# A nanobody against an actinomycete CBS domain protein

An arginine on one of the target's helices stood out in this site, met by the starting nanobody from both its framework and CDR3. The target was a CBS domain protein from Actinomycetes. All structures and binding effects described here were computed, and none was measured.

Target sequence: MKRRVRDVMTRDVVMVSVDSTLVAAARQMREHDIGDVFVLEDGRLFGVLTDRDIVVRAVARGLSPDVVTAGDICSRKLVTVSADDGEWYAVELMRLHTVRRLPVLDRERPVGVLSLGDLAIDLDRDSALATISAAPPNT

Starting nanobody: QVQLVESGGGLVQPRGSLRLSCAASGFSVSPSFMSWYRQAPGKEREMVSTISSRRGRTNYSDSVKGRFTISRDNAKNTVYLHMNSLKPEDTAVYYCNAMYWDFDPWGQGTQVTVSS

Backbone model:
Amino acid sequence: MKRRVRDVMTRDVVMVSVDSTLVAAARQMREHDIGDVFVLEDGRLFGVLTDRDIVVRAVARGLSPDVVTAGDICSRKLVTVSADDGEWYAVELMRLHTVRRLPVLDRERPVGVLSLGDLAIDLDRDSALATISAAPPNT
Amino acid sequence: QVQLVESGGGLVQPRGSLRLSCAASGFSVSPSFMSWYRQAPGKEREMVSTISSRRGRTNYSDSVKGRFTISRDNAKNTVYLHMNSLKPEDTAVYYCNAMYWDFDPWGQGTQVTVSS
Repeated sequence: MKRRVRDVMTRDVVMVSVDSTLVAAARQMREHDIGDVFVLEDGRLFGVLTDRDIVVRAVARGLSPDVVTAGDICSRKLVTVSADDGEWYAVELMRLHTVRRLPVLDRERPVGVLSLGDLAIDLDRDSALATISAAPPNT
Repeated sequence: QVQLVESGGGLVQPRGSLRLSCAASGFSVSPSFMSWYRQAPGKEREMVSTISSRRGRTNYSDSVKGRFTISRDNAKNTVYLHMNSLKPEDTAVYYCNAMYWDFDPWGQGTQVTVSS
């Protein structure tokens, strides 16, 4: 059975402002036990900031995380998915763009996040059911 | 073609001044997080100054604070580093860097030598 992104996504969306420091963003990541946050400008998705971005693009270059903001270094190349999209389309987007999480939008507003973990659990269950269903009759 | 080209380096006496230029082509400096770094012989590349992509907020390493000023001219698509009160310790190759979406270009560098 095909499921929609809204059926498997995580609805607890963690966000920071474009003006948030990297320290403030890192605190959100720690407090919610996540590796990325959405970066918003005026309520709209501006970009995505990862813990890897903070380490590689700021700390490793001697940039101060107390001064540099999420808006300064976040990824602006946004790969997103609609809450009404099929889950296999989301898998293909993750593969094609080499991303582990996708922001989920409903009418341009962030409503969730879809992770490889969410998809792996759901797709693995469907794959097991498909394997049983597709097995030929044996003696 | 995304490119950064530094210029304005040279030989200068202690307590002298220089202005470095970083001209960008293939992208705009206005929405970019722009930085100056330097690398002295035998040392790792270090941050000198940054200018924020959005509100023009500037930052400086402790070693240059009060002596160097970063600025941006959007009409010329160029970032400057105004260096005053130069010291022999400022001798290095100076590099410009931009963070522009998923591009992270560096210039080839310009040599600054402060005589002792």

Numbering runs sequentially along each chain, without an antibody scheme. That arginine, target R61, had the basic R57, R76 and K77 on its CDR3 side, while the target's acidic D19, E41 and D72 faced CDR2. Each mutant was made from the working design, the best so far, and compared with it.

## 1. F33N/M99D/W101Q/D102Q

Binder F33, in CDR1, lay against target L63, V68 and D72. In CDR3, M99 touched target R57, R61 and I73, W101 rested on target R76 with a backbone hydrogen bond to target R57, and D102 grazed target K77.

The mutant ranked far lower, and no reliable complex could be modelled. Replacing so much hydrophobic surface with polar groups was a plausible cause, though no single change could be blamed.

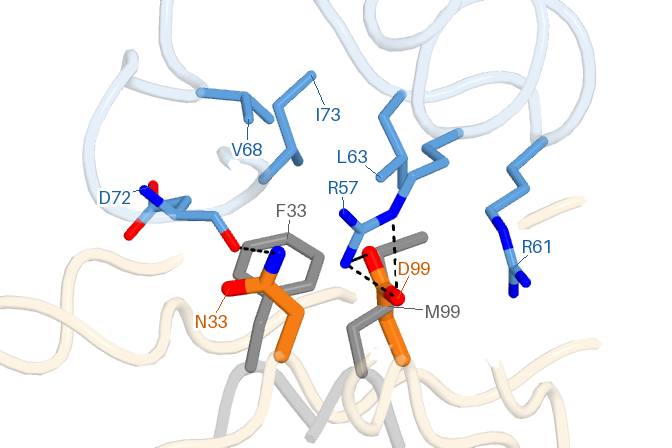
M99D and F33N beside target R57, R61, L63, V68, D72 and I73, with old side chains gray, new ones orange and the target blue. Only one of the repeated predictions is pictured each time, with dashes for its possible hydrogen bonds; the description keeps to bonds found in a majority of the models.

## 2. S53H/R54E/R55F/D102F

In CDR2, S53 hydrogen-bonded to target D72, R54 touched target V18 and paired with E41, and R55 paired with target D19. Binder D102 only brushed target K77.

This combination scored far below the working design. H53 kept the hydrogen bond and F102 leaned on target K77, but F55 found no stable partner and E54 sat near target D19 and E41. Trading salt bridges for repulsion probably outweighed the added packing.

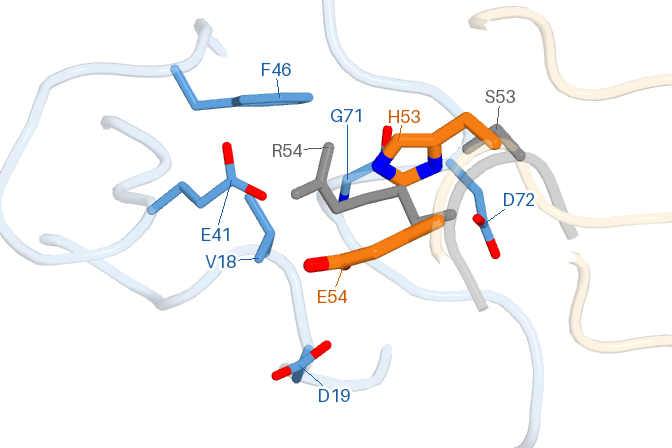
S53H and R54E near target D19, E41, G71 and D72.

## 3. R54Q/D104E

Binder R54 contacted target V18 and E41, while D104 in CDR3 formed a salt bridge with target R61.

The ranking was essentially unchanged, so the starting design stayed. Q54 gave up the salt bridge but lay against target V18 and G71, and the longer E104 reached both target R57 and R61. Binder S53 gained a backbone hydrogen bond to target D72. Gains and losses may have cancelled.

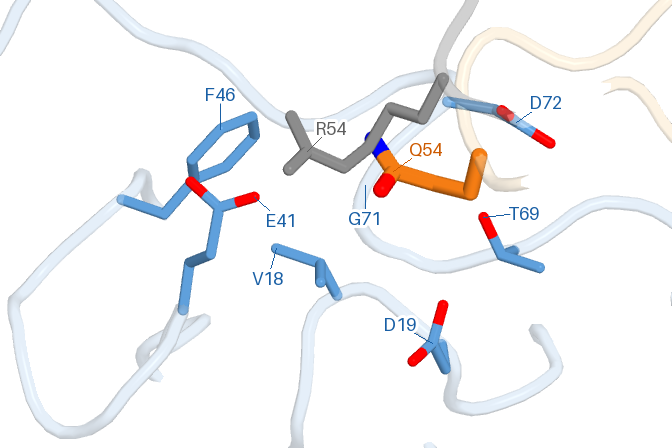
R54Q among target V18, E41 and G71.

## 4. F33L/S53R/M99F/W101R

Binder F33 covered target L63, V68 and D72, and S53 hydrogen-bonded to that aspartate. M99 touched target R57, R61 and I73, and W101 met target R57 and R76.

The mutant ranked higher and became the working design. R53 formed a salt bridge with target E41, lay along G71 and D72, and made a backbone hydrogen bond to D72. F99 sat against target R57 and I73, L33 retained only target D72, and R101 had no lasting contact. The unchanged binder D102 now hydrogen-bonded to the backbone of target R76 and K77. Both the added charge pair and this CDR3 anchor could have helped, but the changes were not separated.

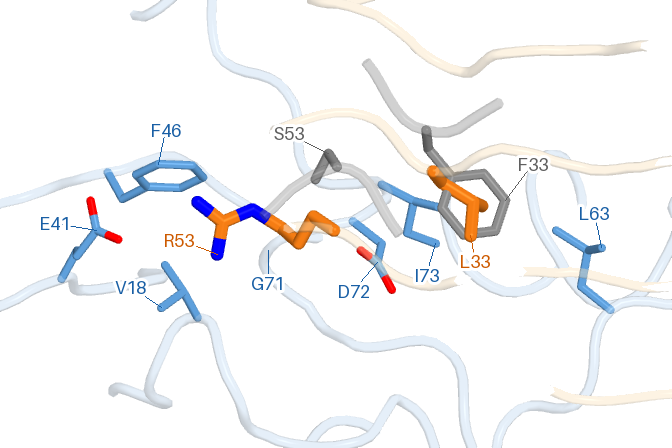
S53R and F33L with target E41, L63, G71 and D72.

## 5. T50V/S52R

Both positions lay in CDR2, where T50 skimmed target L63 and S52 hydrogen-bonded to target D72.

Predicted binding was weaker. Yet V50 packed against target L63, and R52 touched target V67, hydrogen-bonded to T69 and formed a salt bridge with D72. These apparently favorable contacts did not explain the decline.

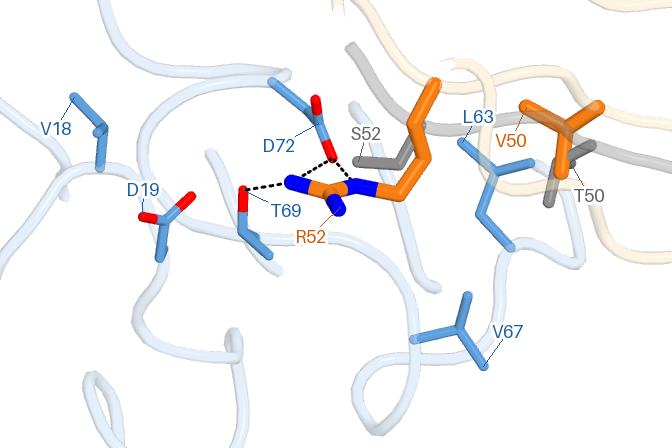
S52R and T50V near target L63, V67, T69 and D72.

## 6. L33I/F99L

Binder L33 rested on target D72, and F99 on target R57 and I73.

Conservative as the changes looked, the mutant ranked far lower and gave no trustworthy pose. Isoleucine branches closer to the backbone than leucine, and leucine lacks phenylalanine's flat face, so either might have disturbed the fit.

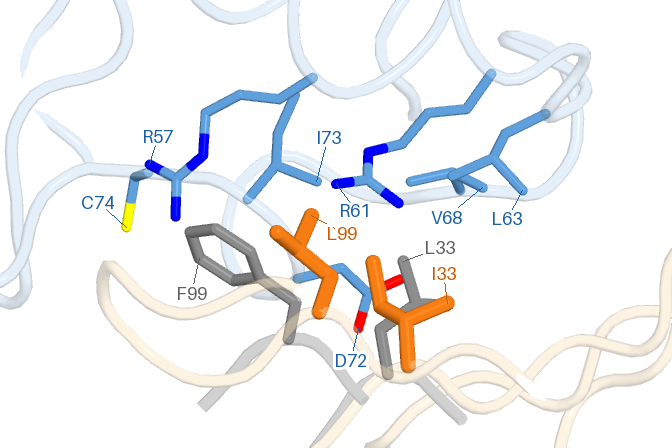
L33I and F99L facing target R57, D72 and I73.

## 7. D102T

Binder D102 hydrogen-bonded to the backbone of target R76 and K77.

With threonine there, the nanobody was predicted to bind more weakly. T102 held no consistent contact. Because this change stood alone, it pointed directly to the value of aspartate, whose carboxylate can accept hydrogen bonds from backbone amides and complements a basic loop.

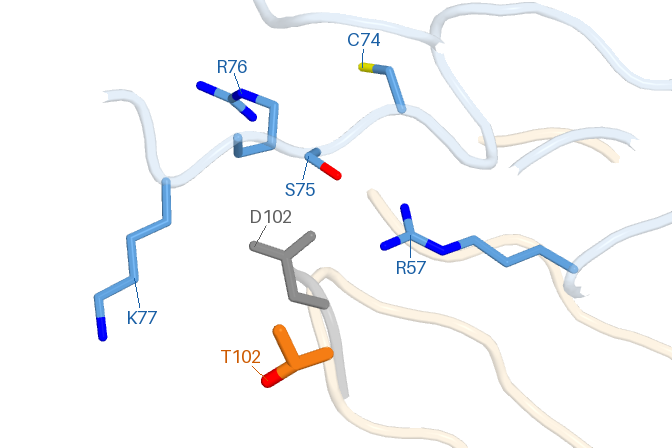
D102T beside target S75, R76 and K77.

## 8. R53H/R57H/N97E/F99M

Binder R53 engaged target E41, G71 and D72, and the binder's own R57, in CDR2, scarcely reached target V67. In CDR3, N97 hydrogen-bonded to target R61 and F99 lay on target R57 and I73.

The mutant fell far below the working design, with no dependable placement on the target. Histidine is shorter than arginine and mostly neutral, so H53 probably could not replace the salt bridge, although the other changes may have contributed.

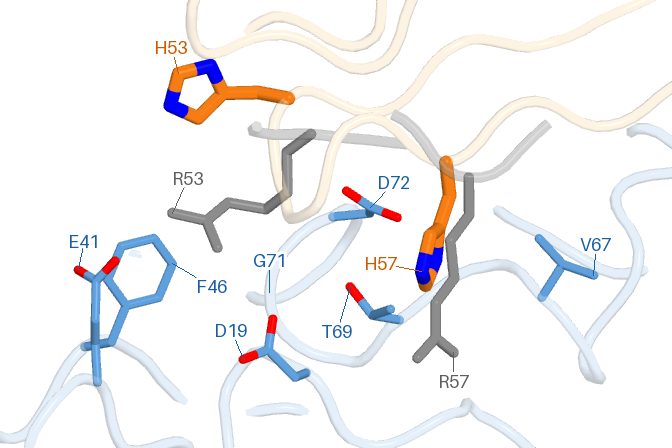
Binder R53H and R57H near target E41, V67, G71 and D72.

## 9. T50D

Binder T50 sat at the margin of target L63.

This mutant ranked lower. D50 pressed against the leucine, and binder D102 lost its hydrogen bond to the backbone of target R76. A carboxylate sheds water at a cost, which a hydrophobic neighbor was unlikely to repay.

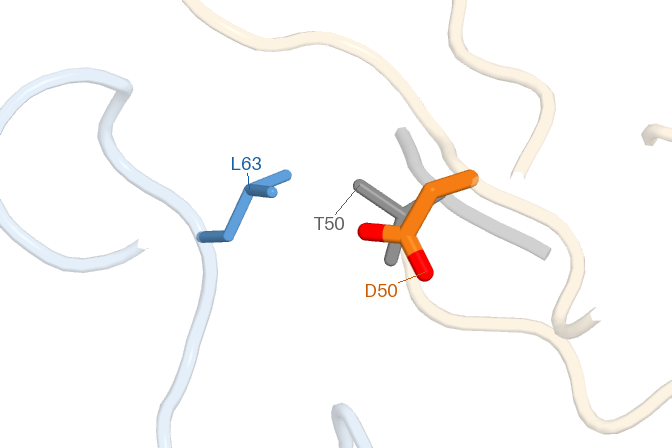
T50D next to target L63.

## 10. T50G/R53H/D102Y/D104E

Binder T50 made glancing contact with target L63, and R53 met target E41, G71 and D72. D102 held the backbone of target R76 and K77, and D104 paired with target R61.

The result scored far below the working design, and its pose was too uncertain to interpret. Removing R53 and D102 together may have loosened both CDR2 and CDR3.

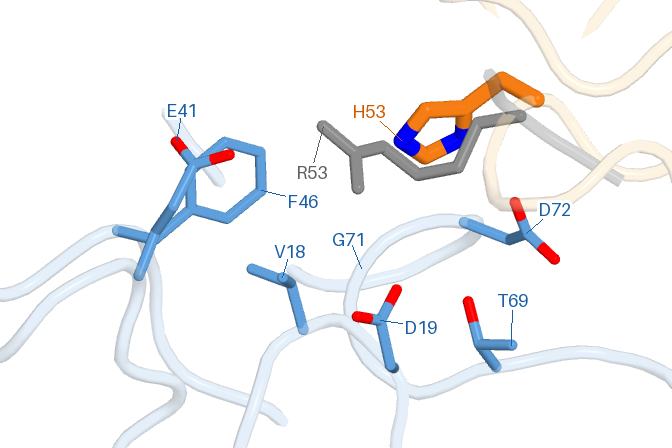
R53H with target E41, G71 and D72.

## 11. S52R

Binder S52 hydrogen-bonded to target D72, and this time it was changed without T50V.

The mutant was predicted to bind much more weakly. R52 again reached target T69 and D72, but binder R53 lost its backbone hydrogen bond to D72. Both mutants carrying R52 had declined despite the new salt bridge, suggesting that arginine was too bulky here. V50 may have softened the penalty in mutant 5.

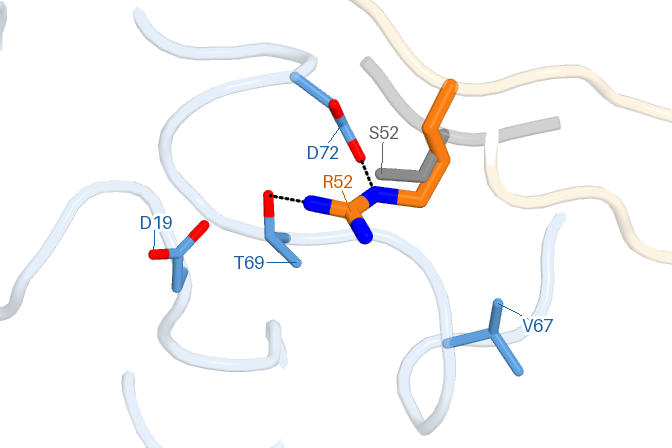
S52R beside target T69 and D72.

## 12. P31D

Binder P31, in CDR1, had no persistent contact with the target.

The aspartate version ranked higher and was carried forward. D31 made no stable contact either, and binder S52 lost its hydrogen bond to target D72, so the contacts offered no explanation. A more flexible loop or longer-range attraction to target R76 was conceivable.

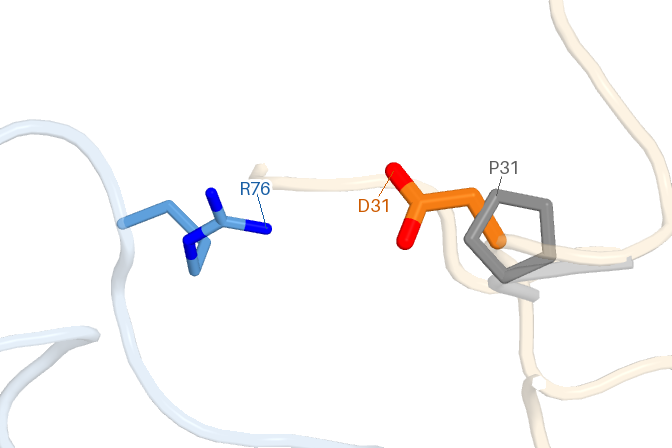
P31D and target R76.

## 13. S32A/S52T

Binder S32, in CDR1, had no regular partner, and S52 now only grazed target D72.

The mutant scored above the working design and replaced it. A32 still made no lasting contact, but T52 nestled against target V67 and D72. Binder L33 gained target V68, framework M47 gained target G62, and D102 settled against target R76, although binder Y37 lost its hydrogen bond to the backbone of target R61. Threonine's methyl group may have filled a space too small for arginine, but A32 could also have contributed.

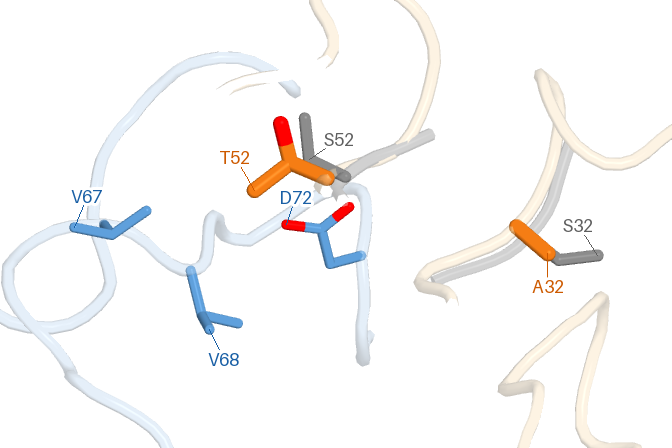
S52T and S32A with target V67, V68 and D72.

## 14. F99L/R101D/D102W/D104E

Binder F99 lay on target R57 and I73, and R101 touched target R76 despite their like charges. D102 contacted target S75, R76 and K77, and D104 paired with target R61.

This CDR3 variant ranked lower. L99 kept the same partners, D101 made hydrogen bonds involving target R57 and R76, and E104 paired with target R57 and R61. However, W102 only skimmed target R57, and binder R54 lost its salt bridge to target E41. Given the D102T result, losing that aspartate probably outweighed any relief of repulsion.

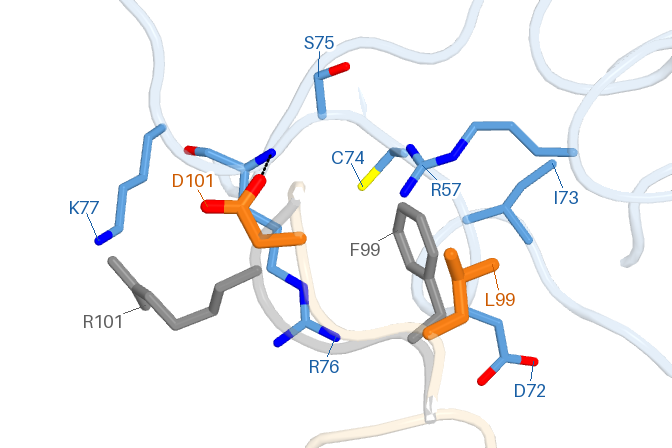
F99L and R101D near target R57, I73 and R76.

## 15. R53I/R54K/N59I/D104V

Binder R53 and R54 both paired with target E41, with R53 also touching target F46, G71 and D72. N59 in CDR2 rested on target V67, and D104 paired with target R61.

Predicted binding was far weaker. K54 and I59 preserved their predecessors' contacts, but I53 retained only target D72 and V104 had no stable partner. The salt bridges lost at binder positions 53 and 104 were the likeliest cause.

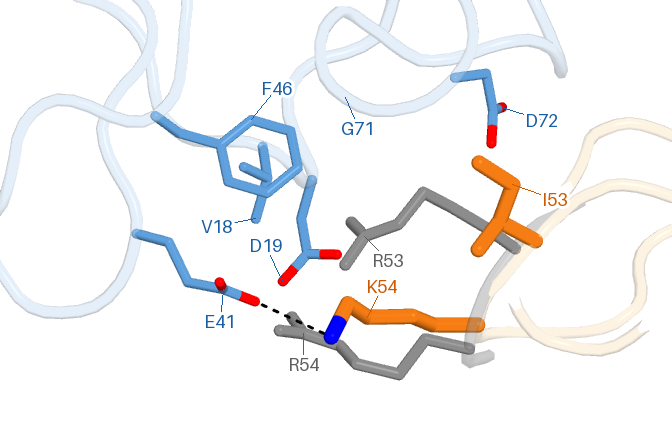
R53I and R54K facing target E41, F46 and D72.

## 16. R53I/R55V

Binder R53 spanned target E41, F46, G71 and D72, while R55 formed a salt bridge with target D19.

The mutant scored below the working design. I53 kept target G71 and D72, including the backbone hydrogen bond, but lost E41 and F46, and V55 made no sustained contact. Hydrophobic side chains seemed poor substitutes for arginines on this acidic surface.

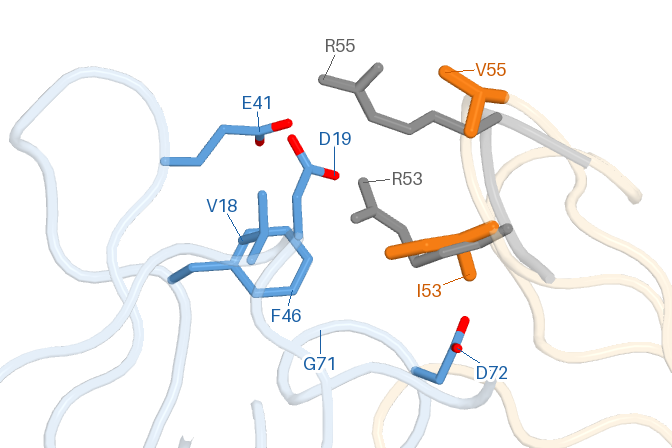
R53I and R55V near target D19, E41, G71 and D72.

## The final design and what the target favors

The best design was mutant 13, carrying P31D/S32A/F33L/S52T/S53R/M99F/W101R. It ranked far higher than the starting nanobody, and its interface was predicted with confidence.

Final nanobody: QVQLVESGGGLVQPRGSLRLSCAASGFSVSDALMSWYRQAPGKEREMVSTITRRRGRTNYSDSVKGRFTISRDNAKNTVYLHMNSLKPEDTAVYYCNAFYRDFDPWGQGTQVTVSS

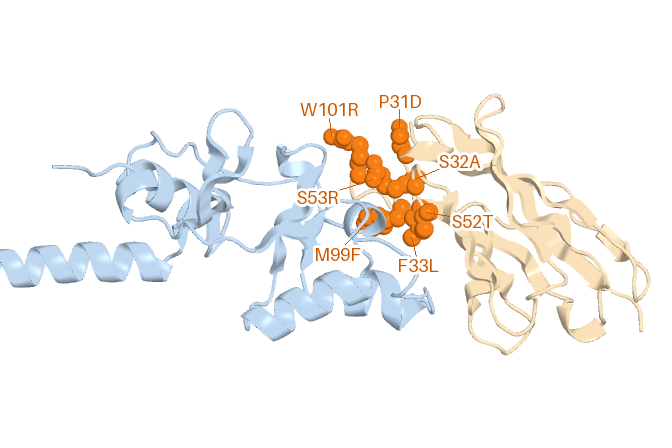
The final complex, with the target pale blue, the binder pale orange and side chains that differ from the start as orange spheres.

The predictions favored charge complementarity on both sides of the site. Binder arginines at 53, 54 and 55 met target E41 and D19, with R54 apparently the most replaceable. In CDR3, aspartate at 102 held the backbone of target R76 and K77, while an acid at 104 and N97 engaged target R61.

Between those regions, the models favored close packing: binder L33 on target V68 and D72, a compact T52 on target V67 and D72, and F99 on target R57 and I73. Aspartate at binder position 31 also helped, for reasons that remained unclear.

The predictions argued against arginine at binder position 52, aspartate at 50 and threonine at 102. From combined changes, they also argued against making the hydrophobic contacts polar, turning CDR2 acidic, or exchanging its arginines for hydrophobic residues.